Scientist: The starting design is a 68-residue minibinder against a putative zinc finger/helix-turn-helix protein of the YgiT family from Agathobacter.

Target sequence, possibly a single domain: MNIKEIRYTTGLSQRDFSNMFDIPISTLQKWEQGESSPTPYIIKLIANQLPIDNDNMLKIEDNNGKVYYYNREAGYLIDSIGTKIQIGEDLNGVKEKNLSLYVADLFESYYEIVDKFNRDCRLDKTEDIIWS

Starting design: DLFEELRELYETDPREFLRRFKELYRAFREAYREGGARGLANVRGVSPTEMIQLFRMAKEARRILRAQ

A model of the two together, with the target as the first chain:
Amino acid sequence: MNIKEIRYTTGLSQRDFSNMFDIPISTLQKWEQGESSPTPYIIKLIANQLPIDNDNMLKIEDNNGKVYYYNREAGYLIDSIGTKIQIGEDLNGVKEKNLSLYVADLFESYYEIVDKFNRDCRLDKTEDIIWS
Amino acid sequence: DLFEELRELYETDPREFLRRFKELYRAFREAYREGGARGLANVRGVSPTEMIQLFRMAKEARRILRAQ
């Protein structure tokens, strides 16, 4: 488990995580970007200082091995690269076998939309997919 | 609630829904330009999951109108 995955399980921002463990934010950013690496001992110490599994966080794994986390109390989903989706519905009613499919489909739709926004912003186009 | 208003409009008048959605799409794009993914957290009261649903409705509305 790398430092980025550990931080995502806490739900903390880089700034809040850096403040909690007294890690310079620039150092944490370099670790998460792969520009440098913390020693394995530091990772182990940080992991051991974290509260035992928060009942509000659920690990969800899809059929391809992609991992997501659902924070039941705060109402958000987050993927392994830090993409956060705030949700308006309660996922507690979704059947266990269907939850991973629902979440994976939700993130795929989200990625497609964000890619379109990113492309449209770069090209400065106002025309959208509705008319093409 | 803007999302519910547009959801109801989609069911009764898909052409007007698409017209209204085009303006909201521009708001999403500007929010993304200013704040990236974080800018999409709440655009005019619309959550990211609601945004996804509106995009799905827009795709279906276009299909319906082309079939006419």

How does it sit?

Colleague: All structures and outcomes here come from prediction, not measurement. Residues we name up to 68 are the binder's, and higher numbers are the target's.

Helices 2 and 4 of the binder lie against a largely helical surface. Y25, F28, Y32, L40, M51 and F55 surround the target's F117, while T49 and I52 meet L106. Y25 hydrogen-bonds to D120, R56 forms a salt bridge with D105, and K22 and R62 reach the loop carrying I130 and W131. This design is our initial reference.

Scientist: What happens with F28H in helix 2 and S47Q in the loop before helix 4?

Colleague: Predicted binding is unchanged. Histidine still lies against the target's F117, so another flat ring seems acceptable. Glutamine, like serine, only grazes Q86. The reference stays.

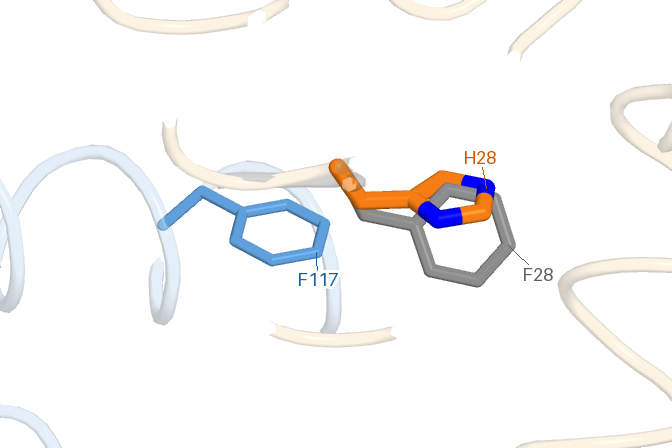
F28H beside target F117, with the old side chain gray, the new one orange and target residues blue. The close-ups each come from a single predicted structure, whose polar contacts are dashed; the text goes by what most predictions agree on, which may be fewer bonds.

Scientist: And Y32S in helix 2 with R56L in helix 4?

Colleague: That variant is predicted to bind more weakly. Serine is too small to cover the target's V114, F117 and N118 as tyrosine does, and leucine cannot replace arginine's salt bridge to D105 or hydrogen bond to S109. Either could matter, but the variant has no reliable placement to inspect.

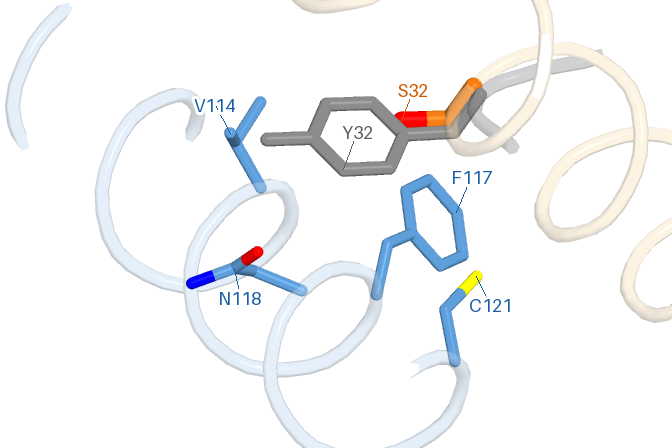
Y32S overlaid on the earlier pose, with target V114, F117, N118 and C121.

Scientist: How about Y25H in helix 2 with R62G in helix 4?

Colleague: Predicted binding is reduced, and the binder's position becomes uncertain. Y25 rests on F117 and bonds to D120, which the shorter histidine may not manage together. Glycine gives up arginine's hold on I130 and tends to loosen helices. The effects can't be separated.

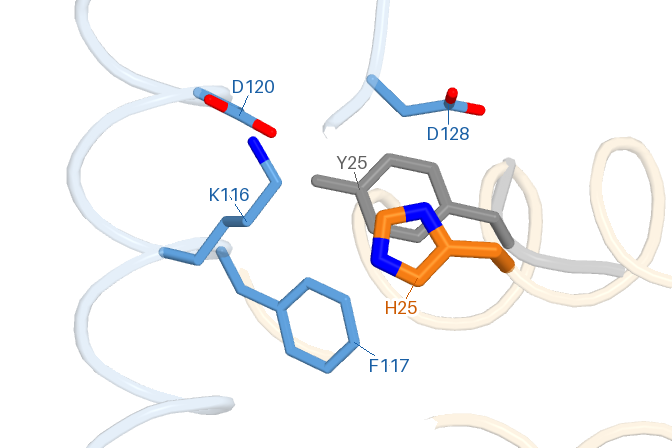
Y25H overlaid on the earlier pose, with target K116, F117, D120 and D128.

Scientist: What about P48A and I52E, both in helix 4?

Colleague: Predicted binding is weaker, with no dependable pose. In the reference, P48 touches Q86 and I52 sits among L106, Y110 and I113. Burying a charge in that hydrophobic patch is plausibly costly, though the alanine may contribute.

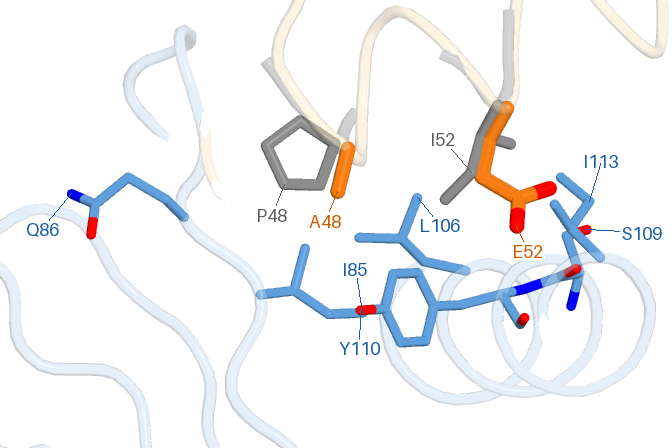
I52E and P48A overlaid on the earlier pose, with target Q86, L106, Y110 and I113.

Scientist: Take A37I in helix 3 with A58Y in helix 4.

Colleague: The pair is predicted to bind more weakly, and its placement is unclear. A37 only brushes Y110 and A58 has no consistent target partner, so lost contacts don't explain it. The bulkier side chains might crowd the interface or the binder's own fold.

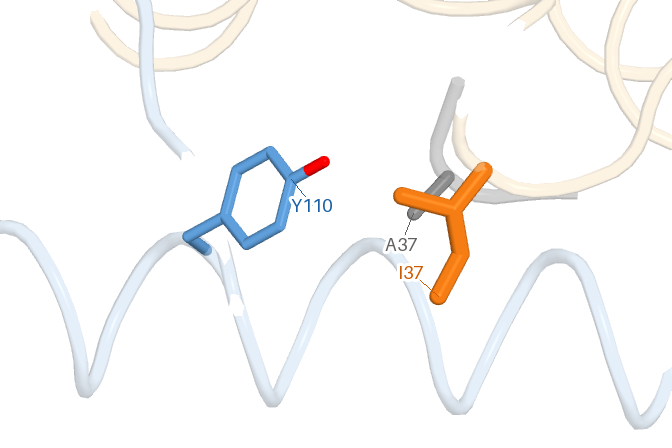
A37I overlaid on the earlier pose, beside target Y110.

Scientist: What does T49W do, early in helix 4?

Colleague: It is predicted to bind much more tightly. Tryptophan keeps threonine's contacts with the target's I87 and L106 and adds a hydrogen bond to Y102, although the binder's P48 leaves Q86. The indole offers both a broad nonpolar face and an NH donor, which probably suits this niche between strand, loop and helix. This becomes the reference.

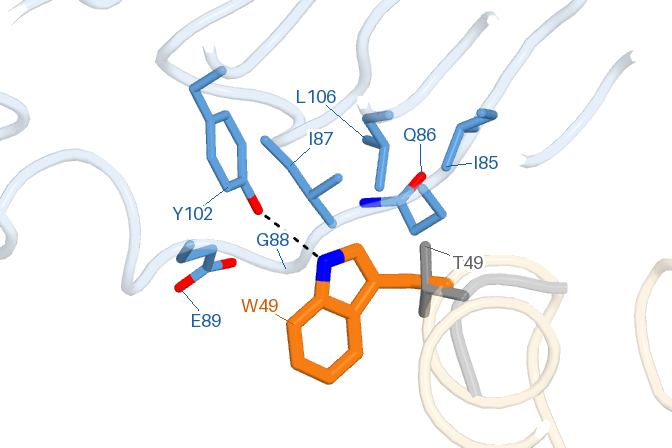
T49W with target I85, I87, G88, E89, Y102 and L106.

Scientist: And R29P with R33S, both in helix 2?

Colleague: Predicted binding is far weaker, and no pose can be trusted. Both arginines lean on C121 in the reference, and R33 forms a salt bridge with D124. Serine cannot make that bridge, and a mid-helix proline may distort the backbone that presents Y25 and Y32.

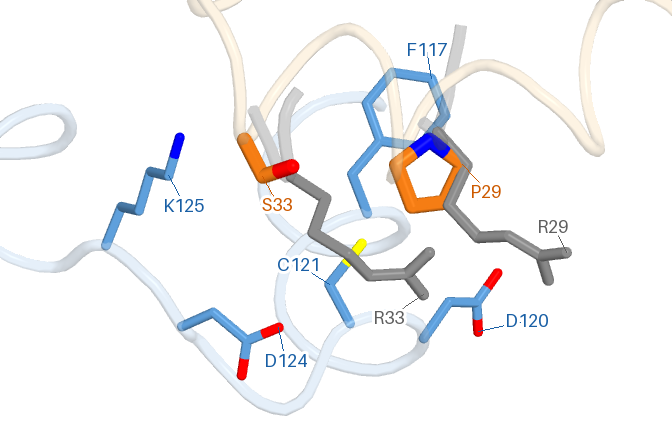
R29P and R33S overlaid on the earlier pose, with target D120, C121, D124 and K125.

Scientist: How do F28T and E34D fare in that same helix?

Colleague: They reduce predicted binding. Threonine still touches F117, and position 34 has no regular target contact either way. Elsewhere, R33 loses D124 and M51 loses Y110 and I113. Both new residues are poorer helix formers, so an indirect disturbance is possible.

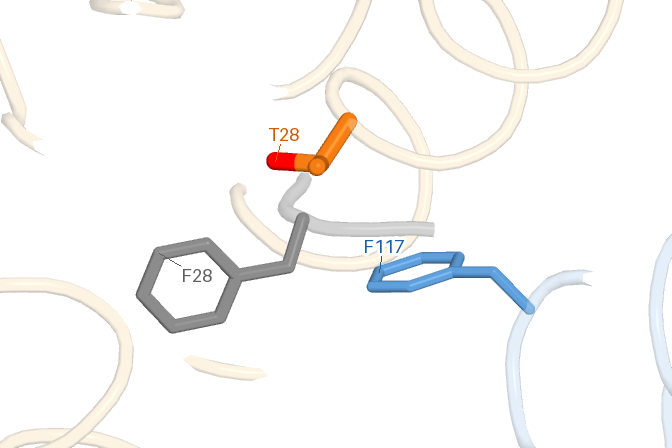
F28T beside target F117.

Scientist: What about R29V in helix 2 with F55Y in helix 4?

Colleague: Predicted binding is improved. Where arginine lies against C121, valine nestles among F117, D120, C121, T126 and I129, suggesting that a compact side chain fits closer. Position 55 leaves F117, keeps I113 and meets S109 and E112, hydrogen-bonding to E112 as phenylalanine cannot.

The pose also shifts. F21 reaches W131, and Y25 gains I113 and a bond to F117's backbone, while F28 leaves F117 and Y32 loses V114 and its bond to N118. Neither substitution can take sole credit, and both join T49W in the reference.

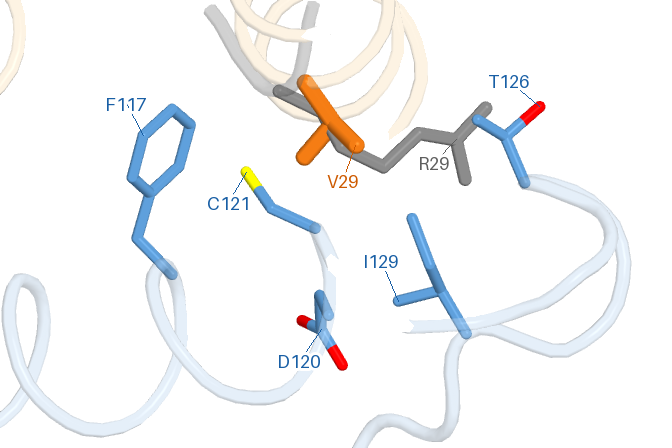
R29V with target F117, D120, C121, T126 and I129.

Scientist: And K22W in helix 2?

Colleague: There is no appreciable change in predicted binding. Tryptophan keeps lysine's contact with W131 and adds K116, and R26 gains W131. But F21 loses W131, V29 loses T126 and L40 loses F117. The larger ring seems only to redistribute contacts, so K22 stays.

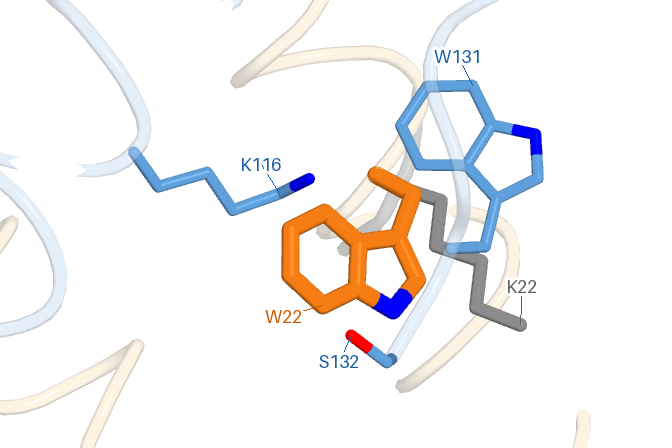
K22W with target K116, W131 and S132.

Scientist: What does R56L do on its own?

Colleague: Predicted binding stays about the same. Arginine's salt bridge with D105 goes, as do its contacts with Y102, L106 and S109, and leucine touches I113 instead. The bridge therefore looks dispensable here. That casts suspicion on Y32S in the earlier pair, although the background differs. The reference keeps R56.

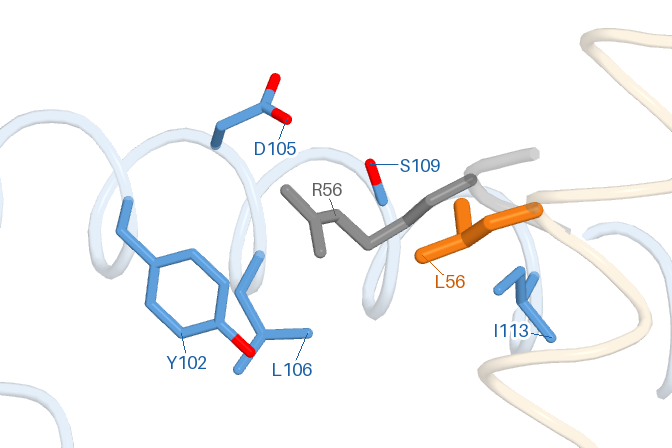
R56L with target Y102, D105, L106, S109 and I113.

Scientist: How about V29M in helix 2 with I52F in helix 4?

Colleague: This variant is predicted to bind much more weakly. Methionine keeps F117 and C121 and reaches I130, but loses D120, T126 and I129. Phenylalanine trades Y110 for S109 and I113. The pose moves, and Y25 loses I113, K116 and its bond to F117's backbone. The extra bulk may disrupt a close fit, which a new salt bridge from R26 to E127 doesn't offset.

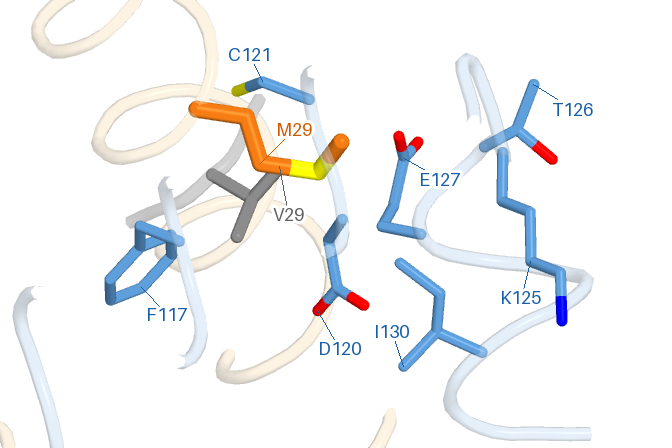
V29M with target F117, D120, C121, T126 and I130.

Scientist: And Y25H paired with I52L?

Colleague: Predicted binding is greatly reduced, leaving the placement unresolved. In this reference Y25 touches I113, K116, F117, D120, I129 and W131, a span histidine probably cannot cover. Leucine is as hydrophobic as isoleucine but branches differently, and may fit Y110 less well.

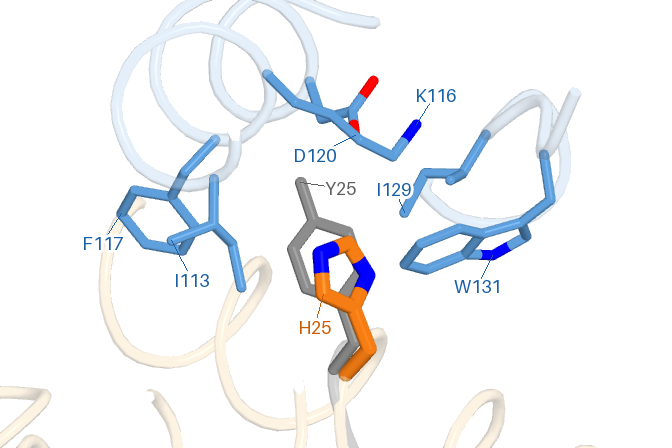
Y25H overlaid on the earlier pose, with target I113, K116, F117, D120, I129 and W131.

Scientist: What happens with P48M and R56K in helix 4?

Colleague: Predicted binding is stronger. Proline has no lasting target contact here, whereas the flexible, nonpolar methionine reaches Y110. Lysine preserves the D105 salt bridge and S109 contact but releases Y102 and L106. That may leave room for neighbors, since W49 regains its bond to Y102 and I52 meets L106. The contributions aren't isolated, and both substitutions enter the reference.

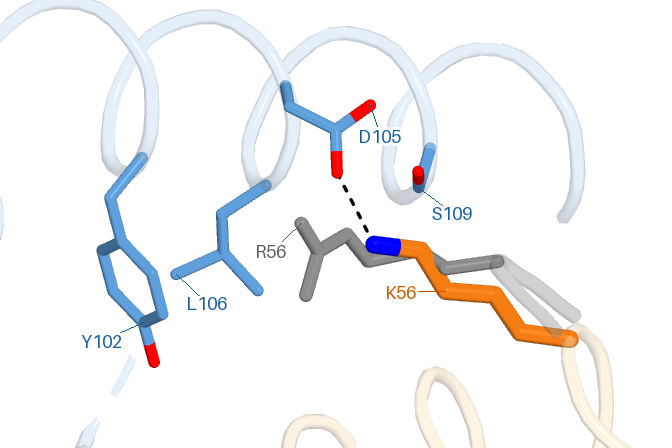
R56K with target Y102, D105, L106 and S109.

Scientist: What about Y25S with I52M?

Colleague: The variant is predicted to bind far more weakly and finds no convincing position. Serine keeps a hydroxyl but lacks the ring that carries it to D120 and fills the space between F117 and W131. Methionine may sit less snugly than isoleucine against L106 and Y110. Either or both could be responsible.

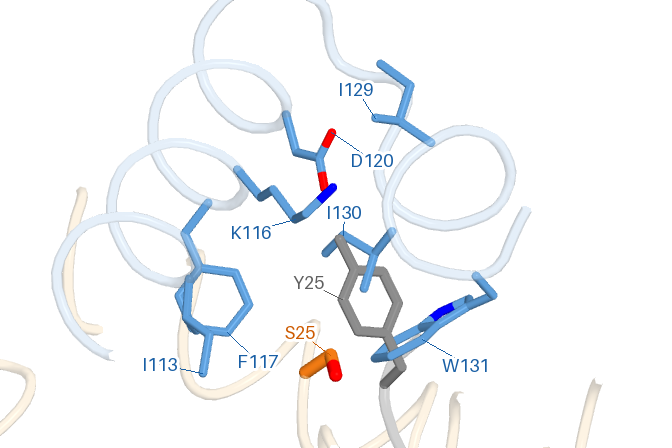
Y25S with target K116, F117, D120, I129 and W131.

Scientist: And F21I in helix 2 with L40M in helix 3?

Colleague: Predicted binding is sharply reduced. Isoleucine loses phenylalanine's contact with W131, while methionine still meets F117. That explains little, because the F21 contact also disappears with K22W and with R56L alone, at no evident cost. Altered packing within the binder is one possibility.

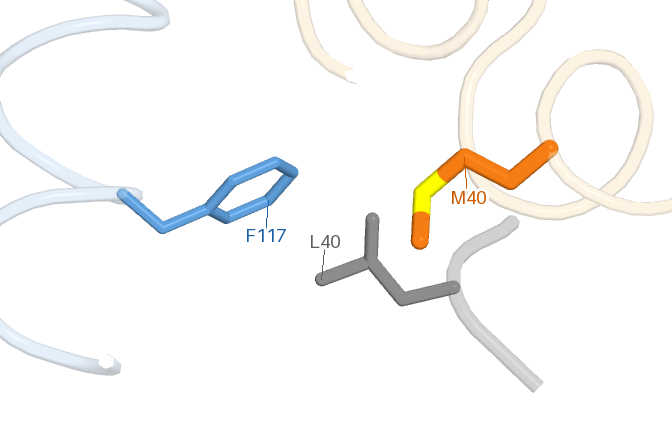
L40M beside target F117, with the old binder overlaid on the new pose.

Scientist: How does R33M in helix 2 do with Y55E in helix 4?

Colleague: Predicted binding is essentially unchanged. Methionine rests on C121 as arginine does, so the charge appears unnecessary. Glutamate keeps I113 but loses tyrosine's hydrogen bond to E112, suggesting that this bond is not essential either. The reference stands.

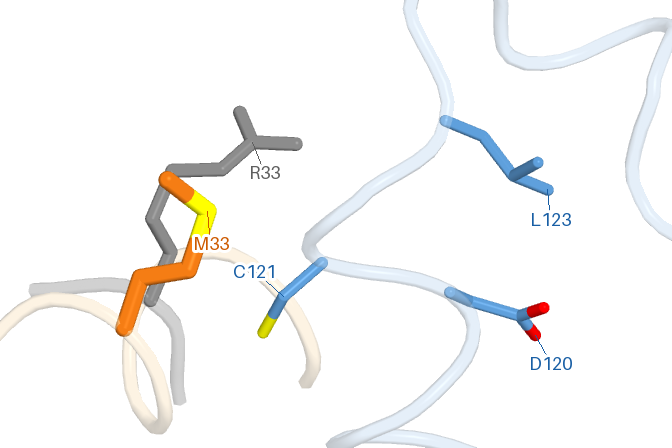
R33M with target D120, C121 and L123.

Scientist: What about R62V, late in helix 4?

Colleague: It makes little difference to predicted binding. Arginine touches W131 and S132 and bonds to the S132 backbone, while valine makes no persistent contact. These interactions at the rim probably add little, and the substitution isn't kept.

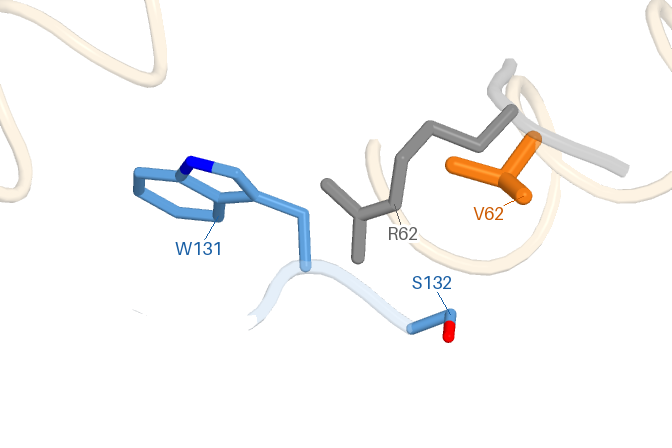
R62V with target W131 and S132.

Scientist: And I52T with R62A?

Colleague: Predicted binding is much weaker. Threonine retains L106 and Y110 and adds S109, while alanine loses W131 and S132. Since R62V sheds the same contacts harmlessly, I52T is the likelier cause. It may stay in touch with the hydrophobic patch while covering it poorly, with a smaller side chain and a hydroxyl to bury.

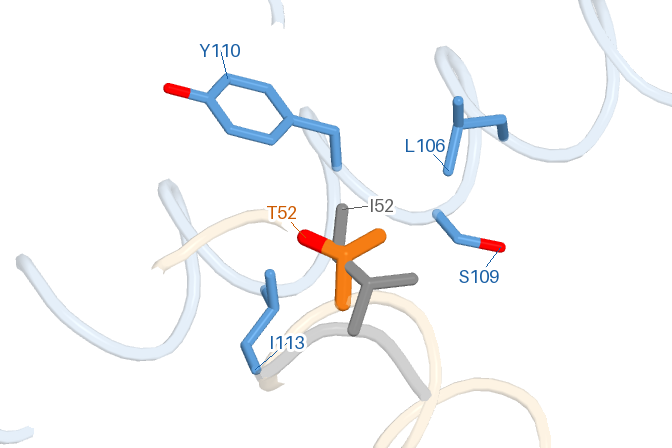
I52T with target L106, S109, Y110 and I113.

Scientist: Which design comes out best overall?

Colleague: The one carrying R29V, P48M, T49W, F55Y and R56K. It is predicted to bind far more tightly than the starting design, with a confidently modelled interface.

Final design: DLFEELRELYETDPREFLRRFKELYRAFVEAYREGGARGLANVRGVSMWEMIQLYKMAKEARRILRAQ

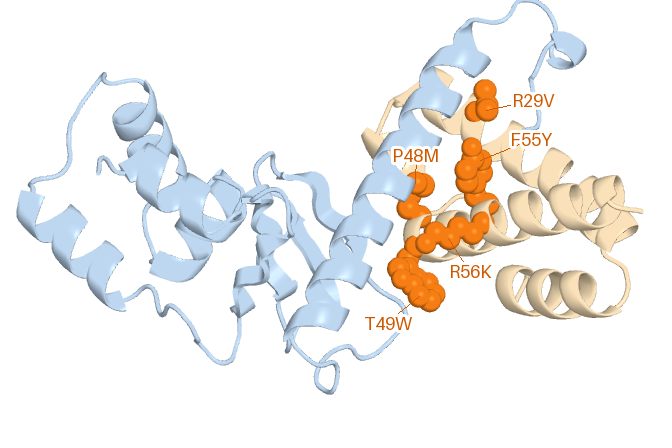
The final complex, with the target pale blue, the binder pale orange and side chains that differ from the start as orange spheres.

Scientist: So what does this target want from a binder?

Colleague: The predictions favor close hydrophobic packing at both ends of its helical surface. At one end, the binder's W49 lies against I85, I87, G88, E89 and L106 and bonds to Y102, the only gain traced to a single substitution. Beside it, they favor methionine at 48 against Y110 and isoleucine at 52 against L106 and Y110.

At the other end, they favor tyrosine at 25, spanning F117 to W131 and bonding to D120, with a compact valine at 29 and Y32 covering F117 and C121. Every variant replacing Y25 or I52 has weaker predicted binding, though each carries a second substitution.

Polar contacts along the edge look more negotiable. Y55 and K59 pair with the target's E112 and K56 with D105, yet positions 22, 33, 55, 56 and 62 each tolerate a quite different side chain.

With the caution that paired substitutions require, the predictions argue against shrinking Y25 or Y32, putting charge, polarity or another shape at 52, placing proline in helix 2, enlarging A37 and A58 together, or replacing F21 and L40 together.